The target is a bacterial GNAT family N-acetyltransferase.

Target sequence: MTINFSISKDIDIKQLEELYNDVGWSAYTQDLEVLKQAILQSLDVITVWNDDKLVGLIRAIGDGLTIVYIQDILVLNAYQNKGIASELLQRILNKYKNVRQKVLLTEEASDVRYFYEKNGFESCDKGLLVAFAKMN

Starting minibinder: ESKEERIKRRVEEWARENGFDPDDDDPVIIGPIEQDDDDPNYFLVPVIVLEGDGDGDDDDYEEYNFDLYIDLNQ

A model of the two together, with the target as the first chain:
């Protein structure tokens, strides 16, 4: 059994469904065709495979020149806490290291905060920037 | 302490922080280190972790192929 990182946007839709559902993101699997198109239209996608099994991915959007937005980081529950999510993020950050604005929105939880702070992000609620969101 | 020795220590610290046991059950293999073209203290470090199941039998392991970014300026 071999865990490898890969770049590909052409991902089997059944495996995408399994990954998103495993981590509880079932809202994203309500329309798999939309999810597949969203991935195809993304700036960059890095995947993680245990042989032929999709075990994780990161999805970044933006122009890759002035802004990169980190949209999705998913790792199967069975493969969490092994540094996979951190490596997915670091591969994107290194590839786009010269892009001035790297941003994301995420849930308010202390382990999620720690994860992004450990990877060089600063929360906007610390007074340097303001973030605005309109959620439907 | 050489840059190579510092990198090895950082990789082992990374492994422990991520639930691996590099001293016993989860051997860590460092591949060819690539120095950044612009920063002589920034490195791309291929790392293989052979995660064992903790019973001392090394026939059953999962091989993880990481590429770590090690910044010795930190």
């Amino acid at each position: 059994m071999t865990i490898n990182f890969s770049i590909s946007k052409d991902i089997d839709i059944k495996q995408l469904e399994e990954l998103y559902n495993d981590v509880g993101w079932s809202a994203y699997t309500q329309d798999l065709e939309v999810l597949k198109q969203a991935i195809l239209q993304s700036l960059d996608v890095i995947t993680v495979w245990n042989d032929d099994k999709l075990v994780g991915l990161i999805r970044a959007i933006g122009d890759g020149l002035t802004i990169v937005y980190i949209q999705d980081i998913l790792v199967l529950n069975a493969y969490q806490n092994k540094g996979i999510a951190s490596e997915l993020l670091q591969r994107i950050l290194n590839k786009y290291k010269n892009v001035r604005q790297k941003v994301l929105l995420t849930e308010e939880a202390s382990d999620v905060r720690y994860f992004y702070e450990k990877n060089g992000f600063e929360s906007c609620d610390k007074g340097l920037l303001v973030a605005f969101a309109k959620m439907n | 302490e050489s840059k190579e020795e510092r990198i090895k220590r950082r990789v082992e610290e990374w492994a422990r922080e991520n639930g691996f046991d590099p001293d016993d059950d989860d051997p860590v293999i460092i591949g060819p280190i690539e120095q950044d073209d612009d920063d002589p203290n920034y490195f791309l470090v291929p790392v293989i972790v052979l995660e064992g199941d903790g019973d001392g039998d090394d026939d059953d392991y999962e091989e993880y192929n990481f590429d770590l970014y090690i910044d010795l300026n930190q």

Every structure and every effect on binding described here was computed with a structure prediction model, and none was measured.

## Candidate 1

With E62V/E63Q, predicted binding moved upward, and this candidate became the reference. Both swaps sat in the binder's third strand, which paired with the target's N-terminal strand. E62 had only grazed target M1, N50 and Y79, whereas V62 packed against M1 and I3. Q63 kept the glutamate's backbone hydrogen bonds to M1 and I3 and its packing on T2, though binder N65 lost a hydrogen bond to the I3 backbone. A strand-friendly valine beside hydrophobic partners is a plausible explanation, but the swaps were not tested separately.

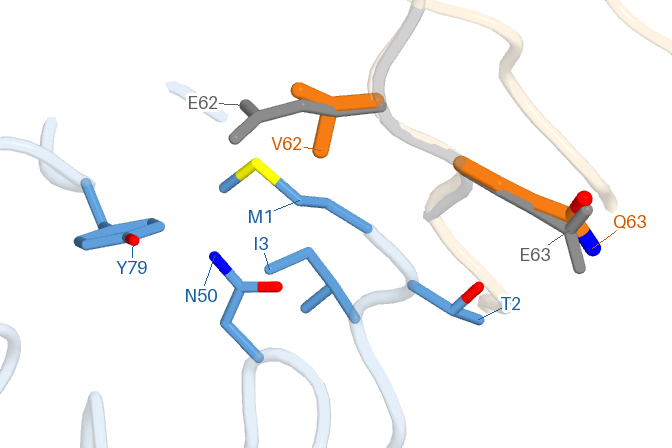
E62V/E63Q near target M1, T2 and I3, with old side chains in gray, new ones in orange and target residues in blue. These views use one predicted model apiece and draw its polar contacts as dashes; the text counts only contacts that most of the models share.

## Candidate 2

Our model suggested that E17M/Q63F greatly hindered recognition of the target, and it could no longer place the binder reliably. E17, in the first helix, had lightly touched target K118, while Q63 lay against T2. Both swaps put hydrophobic groups near polar partners, which may have been costly.

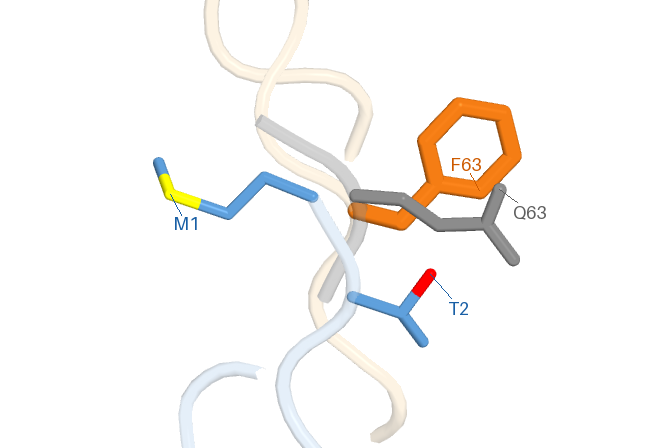
Q63F beside target M1 and T2.

## Candidate 3

Given E17Q/E51D, the binder was predicted to bind far worse. Q17 had no stable contact with the target. In the second strand, E51 had both packed against target K82 and formed a salt bridge with it; the shorter D51 kept only the bridge. Binder G19 gained a backbone hydrogen bond to K82. The lost packing may have mattered, but such modest changes hardly explain so large a drop.

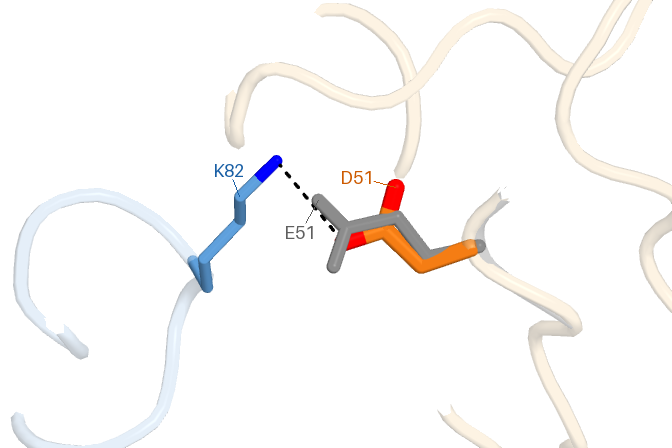
E51D beside target K82.

## Candidate 4

F20M/D67E registered as a large predicted regression from the reference, with no dependable binding position. Loop residue F20 had rested on target K82. D67, in the third strand, had packed and formed a salt bridge with target R91, while its backbone hydrogen-bonded to E87. Glutamate preserves the charge but extends it farther, and methionine lacks a flat ring, so either could have spoiled the fit.

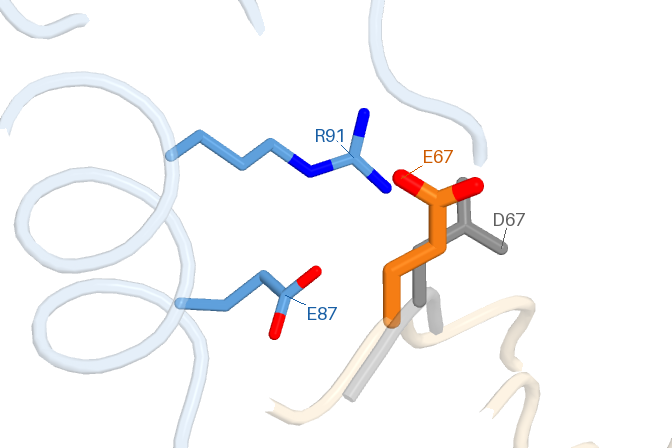
D67E near target E87 and R91.

## Candidate 5

By the model's reckoning, N18R/Q63R/D67N was a much weaker binder than the reference, and its placement was uncertain. N18, in the first helix, had nestled against target K82 and G83 and hydrogen-bonded to the G83 backbone, a spot that may be too tight for arginine. D67N removed the charge that paired with target R91, and Q63R added another positive group. Together they probably suited this lysine- and arginine-bearing surface poorly.

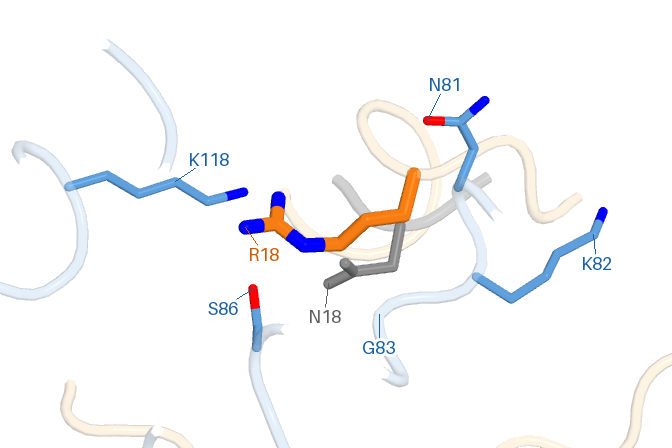
N18R near target K82, G83 and K118.

## Candidate 6

When introduced into the binder, Q63E/Y69F had essentially no effect on predicted binding, so candidate 1 remained the reference. E63 made the same contacts as Q63, and binder N65 regained its hydrogen bond to the target I3 backbone. In the third strand, F69 packed on target Q90, R91 and N94 just as tyrosine had. This suggests that the ring mattered more than its hydroxyl.

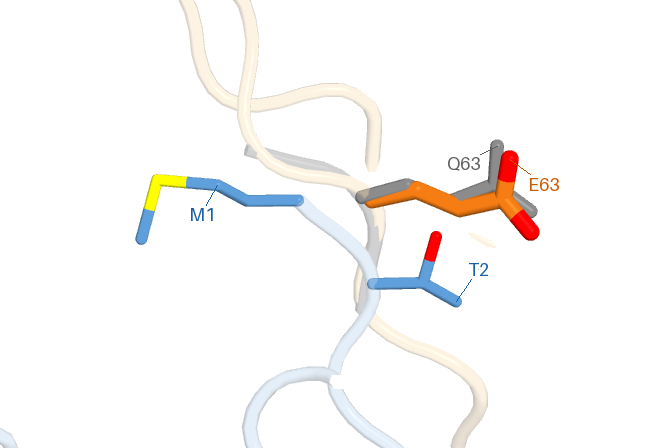
Q63E beside target M1 and T2.

## Candidate 7

For Y42G/E51D, predicted binding went sharply downward, and the model found no convincing complex. Glycine removed the side chain that had hydrogen-bonded to target N94, and it may also have loosened the binder's second strand. E51D again shortened the partner of target K82, so the blame could not be assigned to one swap.

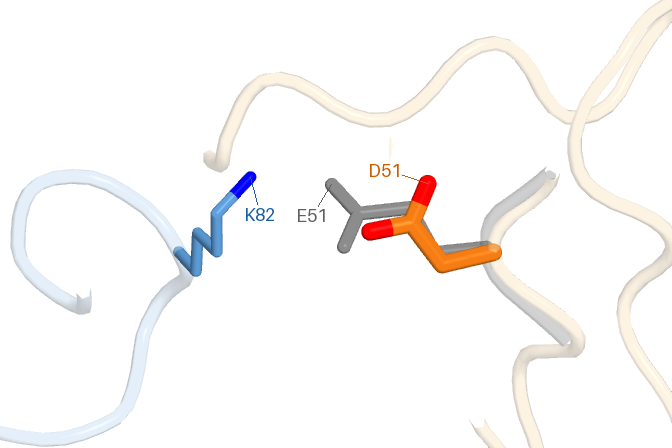
E51D beside target K82, with the variant laid onto the earlier design's pose.

## Candidate 8

The model indicated that V62M/Y64R severely weakened recognition, leaving the binding position unresolved. V62 had packed on target M1 and I3, and its strand neighbor Y64 on I3 and K82. Arginine replaced an aromatic surface with a positive charge near that lysine, a likely mismatch. Methionine stayed hydrophobic but gave up valine's compact, branched shape.

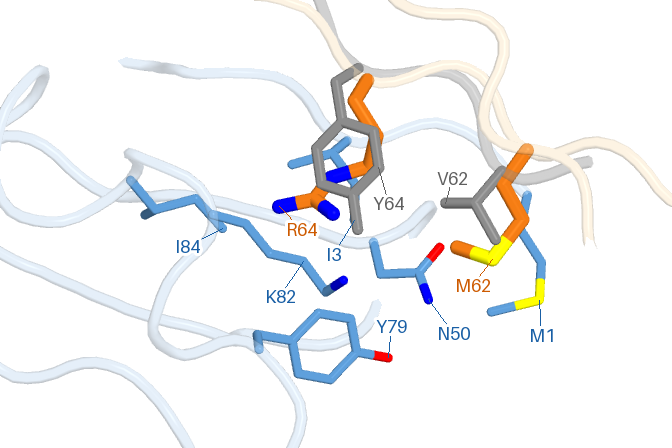
V62M/Y64R near target M1, I3 and K82, with the variant laid onto the earlier design's pose.

## Candidate 9

With F20Y/Y69F, the binder was expected to bind better, and this became the new reference. Y20 kept the packing on target K82 and added a hydrogen bond to its backbone. F69 preserved the contacts with target Q90, R91 and N94. Since Y69F had also appeared in the neutral candidate 6, the new hydroxyl at position 20 is the likelier source of the gain, although it was never tested alone.

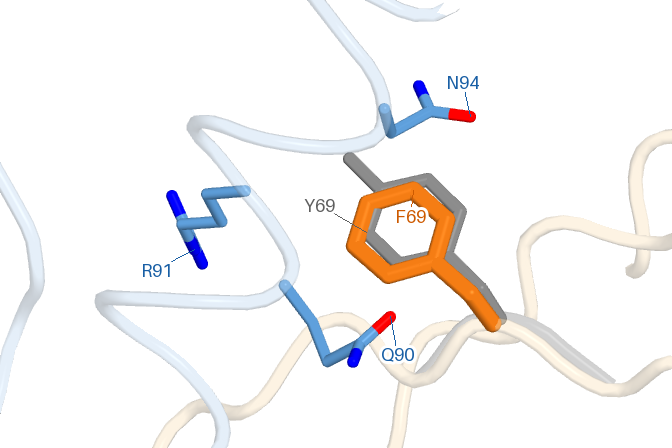
Y69F against target Q90, R91 and N94.

## Candidate 10

N18Y/Y64V marked a large step back in predicted binding, and no trustworthy pose emerged. Tyrosine put a bulky ring where N18 had fitted against target K82 and G83. Valine shrank the side chain that had spanned target I3 and K82. Crowding at one site, a gap at the other, or both could account for the loss.

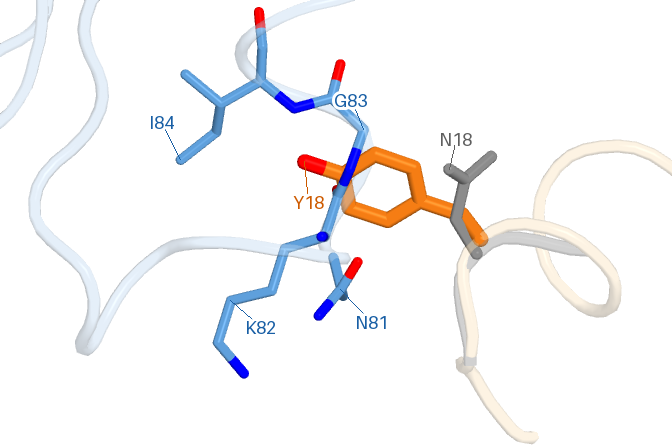
N18Y near target N81, K82, G83 and I84, with the variant laid onto the earlier design's pose.

## Candidate 11

As the model judged it, Y20F/F69T bound far more weakly than the reference and could not be positioned with confidence. Y20F removed the hydroxyl suited to bonding with the target K82 backbone, but earlier designs had docked with phenylalanine there. That casts more suspicion on threonine, which is probably too small to cover target Q90, R91 and N94.

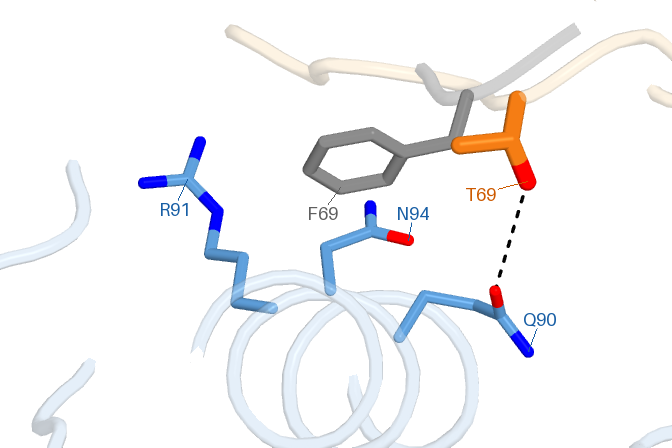
F69T near target Q90, R91 and N94.

## Candidate 12

Introducing Q63E/F66Y badly impaired predicted binding and left the arrangement of the complex in doubt. F66, in the third strand, had packed against target F5, I84 and E87. Glutamate at binder position 63 had been tolerated before, so the added hydroxyl in this partly hydrophobic site is the more likely problem.

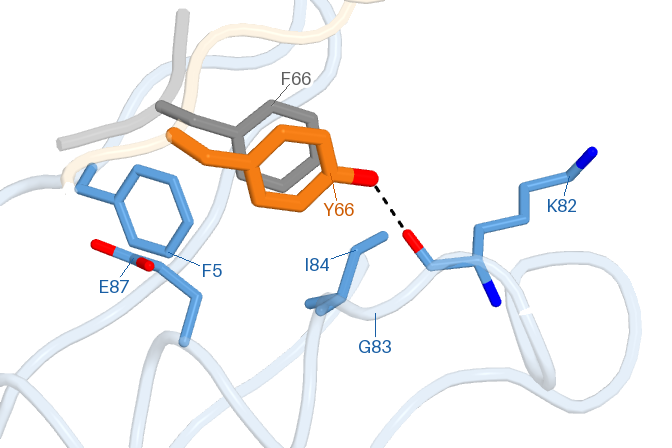
F66Y near target F5, I84 and E87.

## Candidate 13

G19N/V49I/Y61R shifted predicted binding upward and became the reference. In the loop after the first helix, G19 had made no lasting contact, whereas N19 hydrogen-bonded to the backbone of target N81. Binder W14 also came to pack on target G83. Strand position 49 stayed out of steady contact, and loop residue R61 only brushed target M1, as tyrosine had. A closer hold on the target's N81–G83 loop would explain the gain, though no swap was isolated.

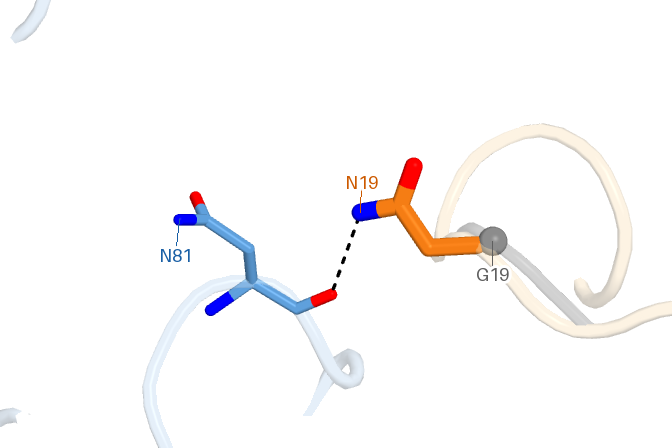
G19N beside target N81.

## Candidate 14

Our model suggested that W14M/E17F/F66Y hindered recognition. M14 lost tryptophan's contact with target G83, and binder N19 lost its bond to N81. Y66 kept target F5 and E87 but traded I84 for G83 and a hydrogen bond to the K82 backbone. Meanwhile, F17 packed on target Y114 and K118, and binder Y42 on N94. Tyrosine could therefore be accommodated at position 66, but the new contacts apparently did not repay those lost.

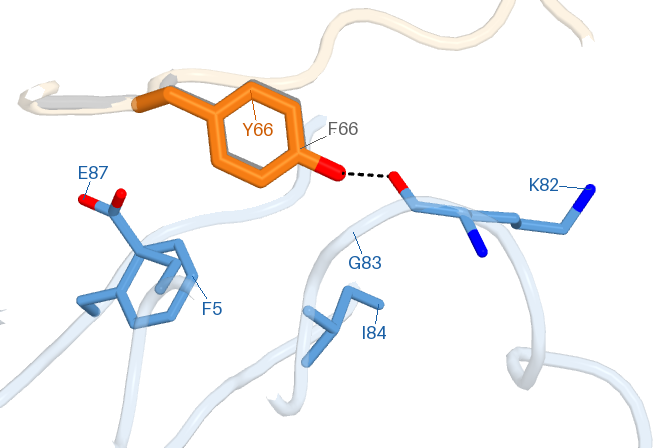
F66Y among target F5, K82, G83, I84 and E87.

## Candidate 15

Given Y42P/V62A/N65S, the binder would likely bind far worse, according to the model, which settled on no reliable pose. Proline removed the side chain that bonded to target N94, and it generally disrupts strands. Alanine offered less surface to target M1 and I3. Serine could in principle keep N65's backbone pairing with target I3, but might not reach N4 as asparagine had.

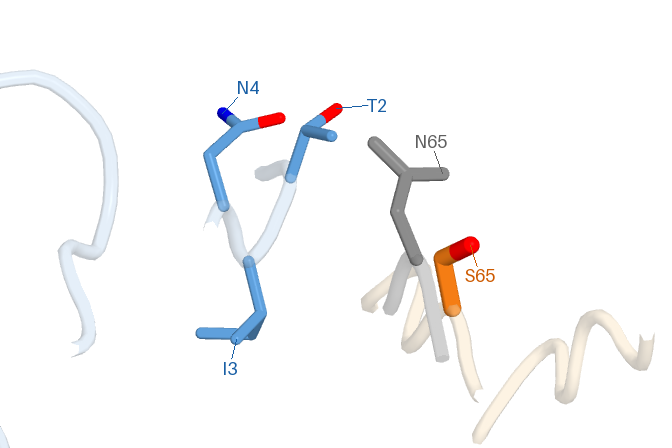
N65S beside target T2, I3 and N4.

## Candidate 16

Y42W/N65F came out as a predicted regression from the reference. W42 packed on target N94 instead of hydrogen-bonding to it. F65 kept the backbone pairing with target I3 but lost the hydrogen bond to N4, and it packed on T2 while binder Q63 lost that contact. Both swaps exchanged a hydrogen bond for bulk, seemingly a poor trade beside these asparagines.

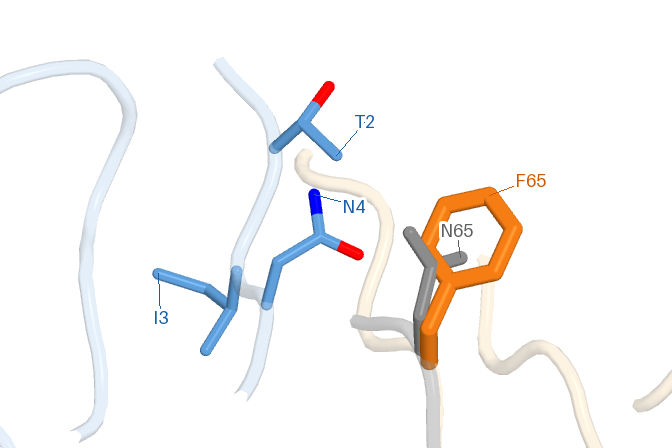
N65F beside target T2, I3 and N4.

## Candidate 17

By the model's estimate, D36N/E51K was a far weaker binder than the reference. Loop residue D36 had formed a salt bridge with target K97, and E51 with K82. Neutral N36 and positive K51 made only glancing contact with those lysines, and binder F66 lost its packing on target I84. Losing the charge pairing is the natural explanation, though the share of each swap is unknown.

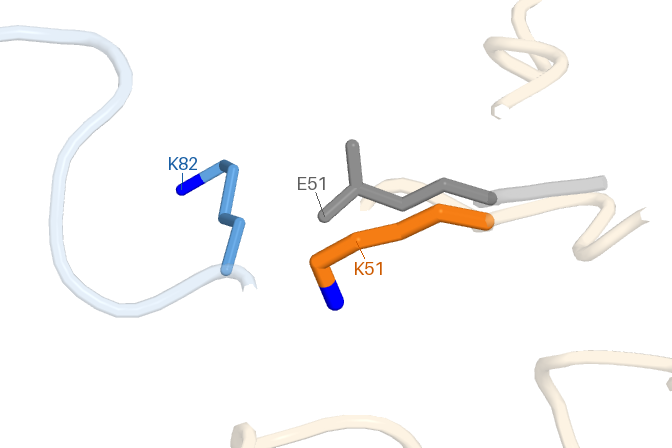
E51K beside target K82.

## Candidate 18

Once introduced, W14Y/N19M/F69D greatly reduced predicted binding, and the model could not dock the binder convincingly. Tyrosine offered a smaller ring to target G83, and methionine lacked the amide suited to bonding with the N81 backbone. Aspartate replaced the ring lying across target Q90, R91 and N94. Any attraction to R91 was apparently not enough to rescue the combination.

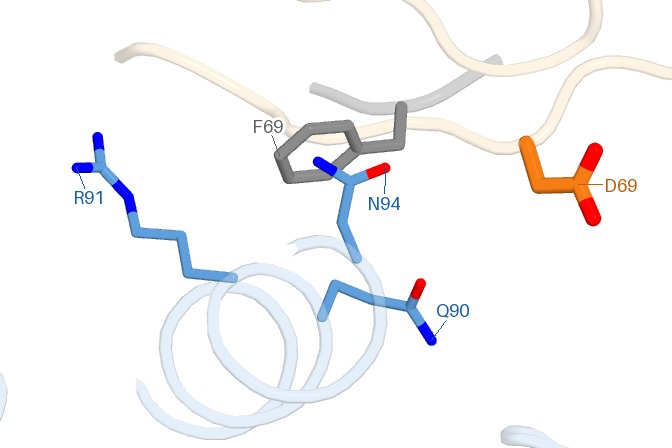
F69D near target Q90, R91 and N94, with the variant laid onto the earlier design's pose.

## Candidate 19

For F66N/F69L, the predicted direction was steeply downward, with no well-defined complex. Asparagine put a small polar group where F66 had met target F5, I84 and E87. Leucine kept position 69 hydrophobic but lacked a flat face for target Q90, R91 and N94. Losing both rings probably weakened the binder's hold on this target helix.

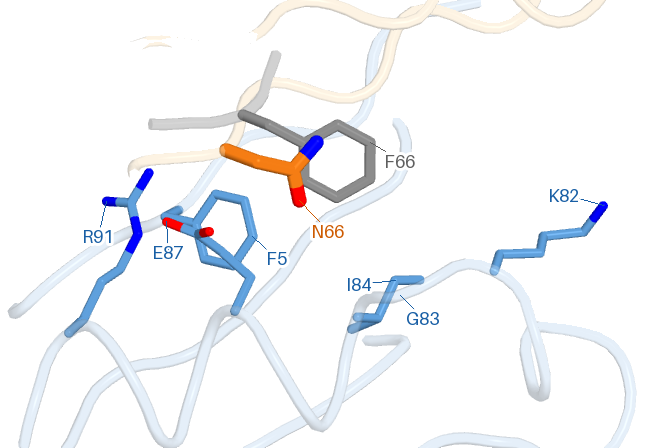
F66N among target F5, I84, E87 and R91.

## What this target wants

The best design was candidate 13, which carried G19N/F20Y/V49I/Y61R/E62V/E63Q/Y69F. It was predicted to bind far better than the starting design, with a confidently modelled interface.

Final sequence: ESKEERIKRRVEEWARENNYDPDDDDPVIIGPIEQDDDDPNYFLVPVIILEGDGDGDDDDRVQYNFDLFIDLNQ

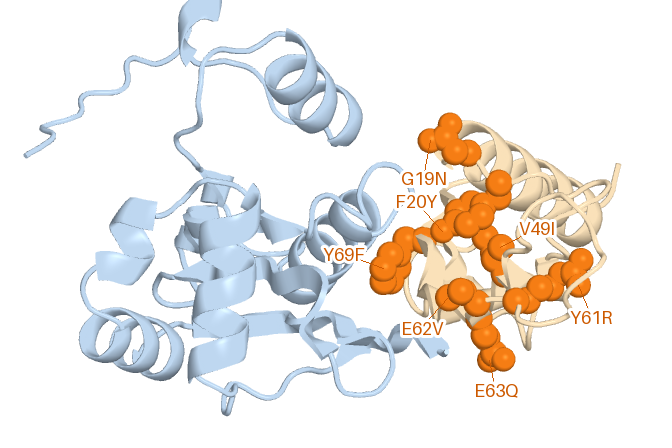
The whole final complex, with the target in pale blue, the binder in pale orange and side chains that differ from the start as orange spheres.

The predictions favor a binder strand that pairs with the target's N-terminus through the backbones of positions 63 and 65. Along it, they favor valine at 62 for target M1 and I3, glutamine or glutamate at 63, tyrosine at 64 for I3 and K82, and asparagine at 65 for N4. Against the target helix, they favor phenylalanine at 66, phenylalanine or tyrosine at 69, and tyrosine at 42 to hydrogen-bond with N94.

Around the target's N81–G83 loop, the preferred binder residues were W14 for packing and N18, N19 and Y20 for hydrogen bonds to the backbone. Acidic D36, E51 and D67 complemented target K97, K82 and R91, respectively.

Most swaps came in groups, so the lessons for single positions remain inferences. Still, the predictions argue against removing or resizing those acids, adding positive charge near target K82, shrinking the interface rings, putting glycine or proline at binder position 42, and trading well-placed hydrogen bonds for bulk.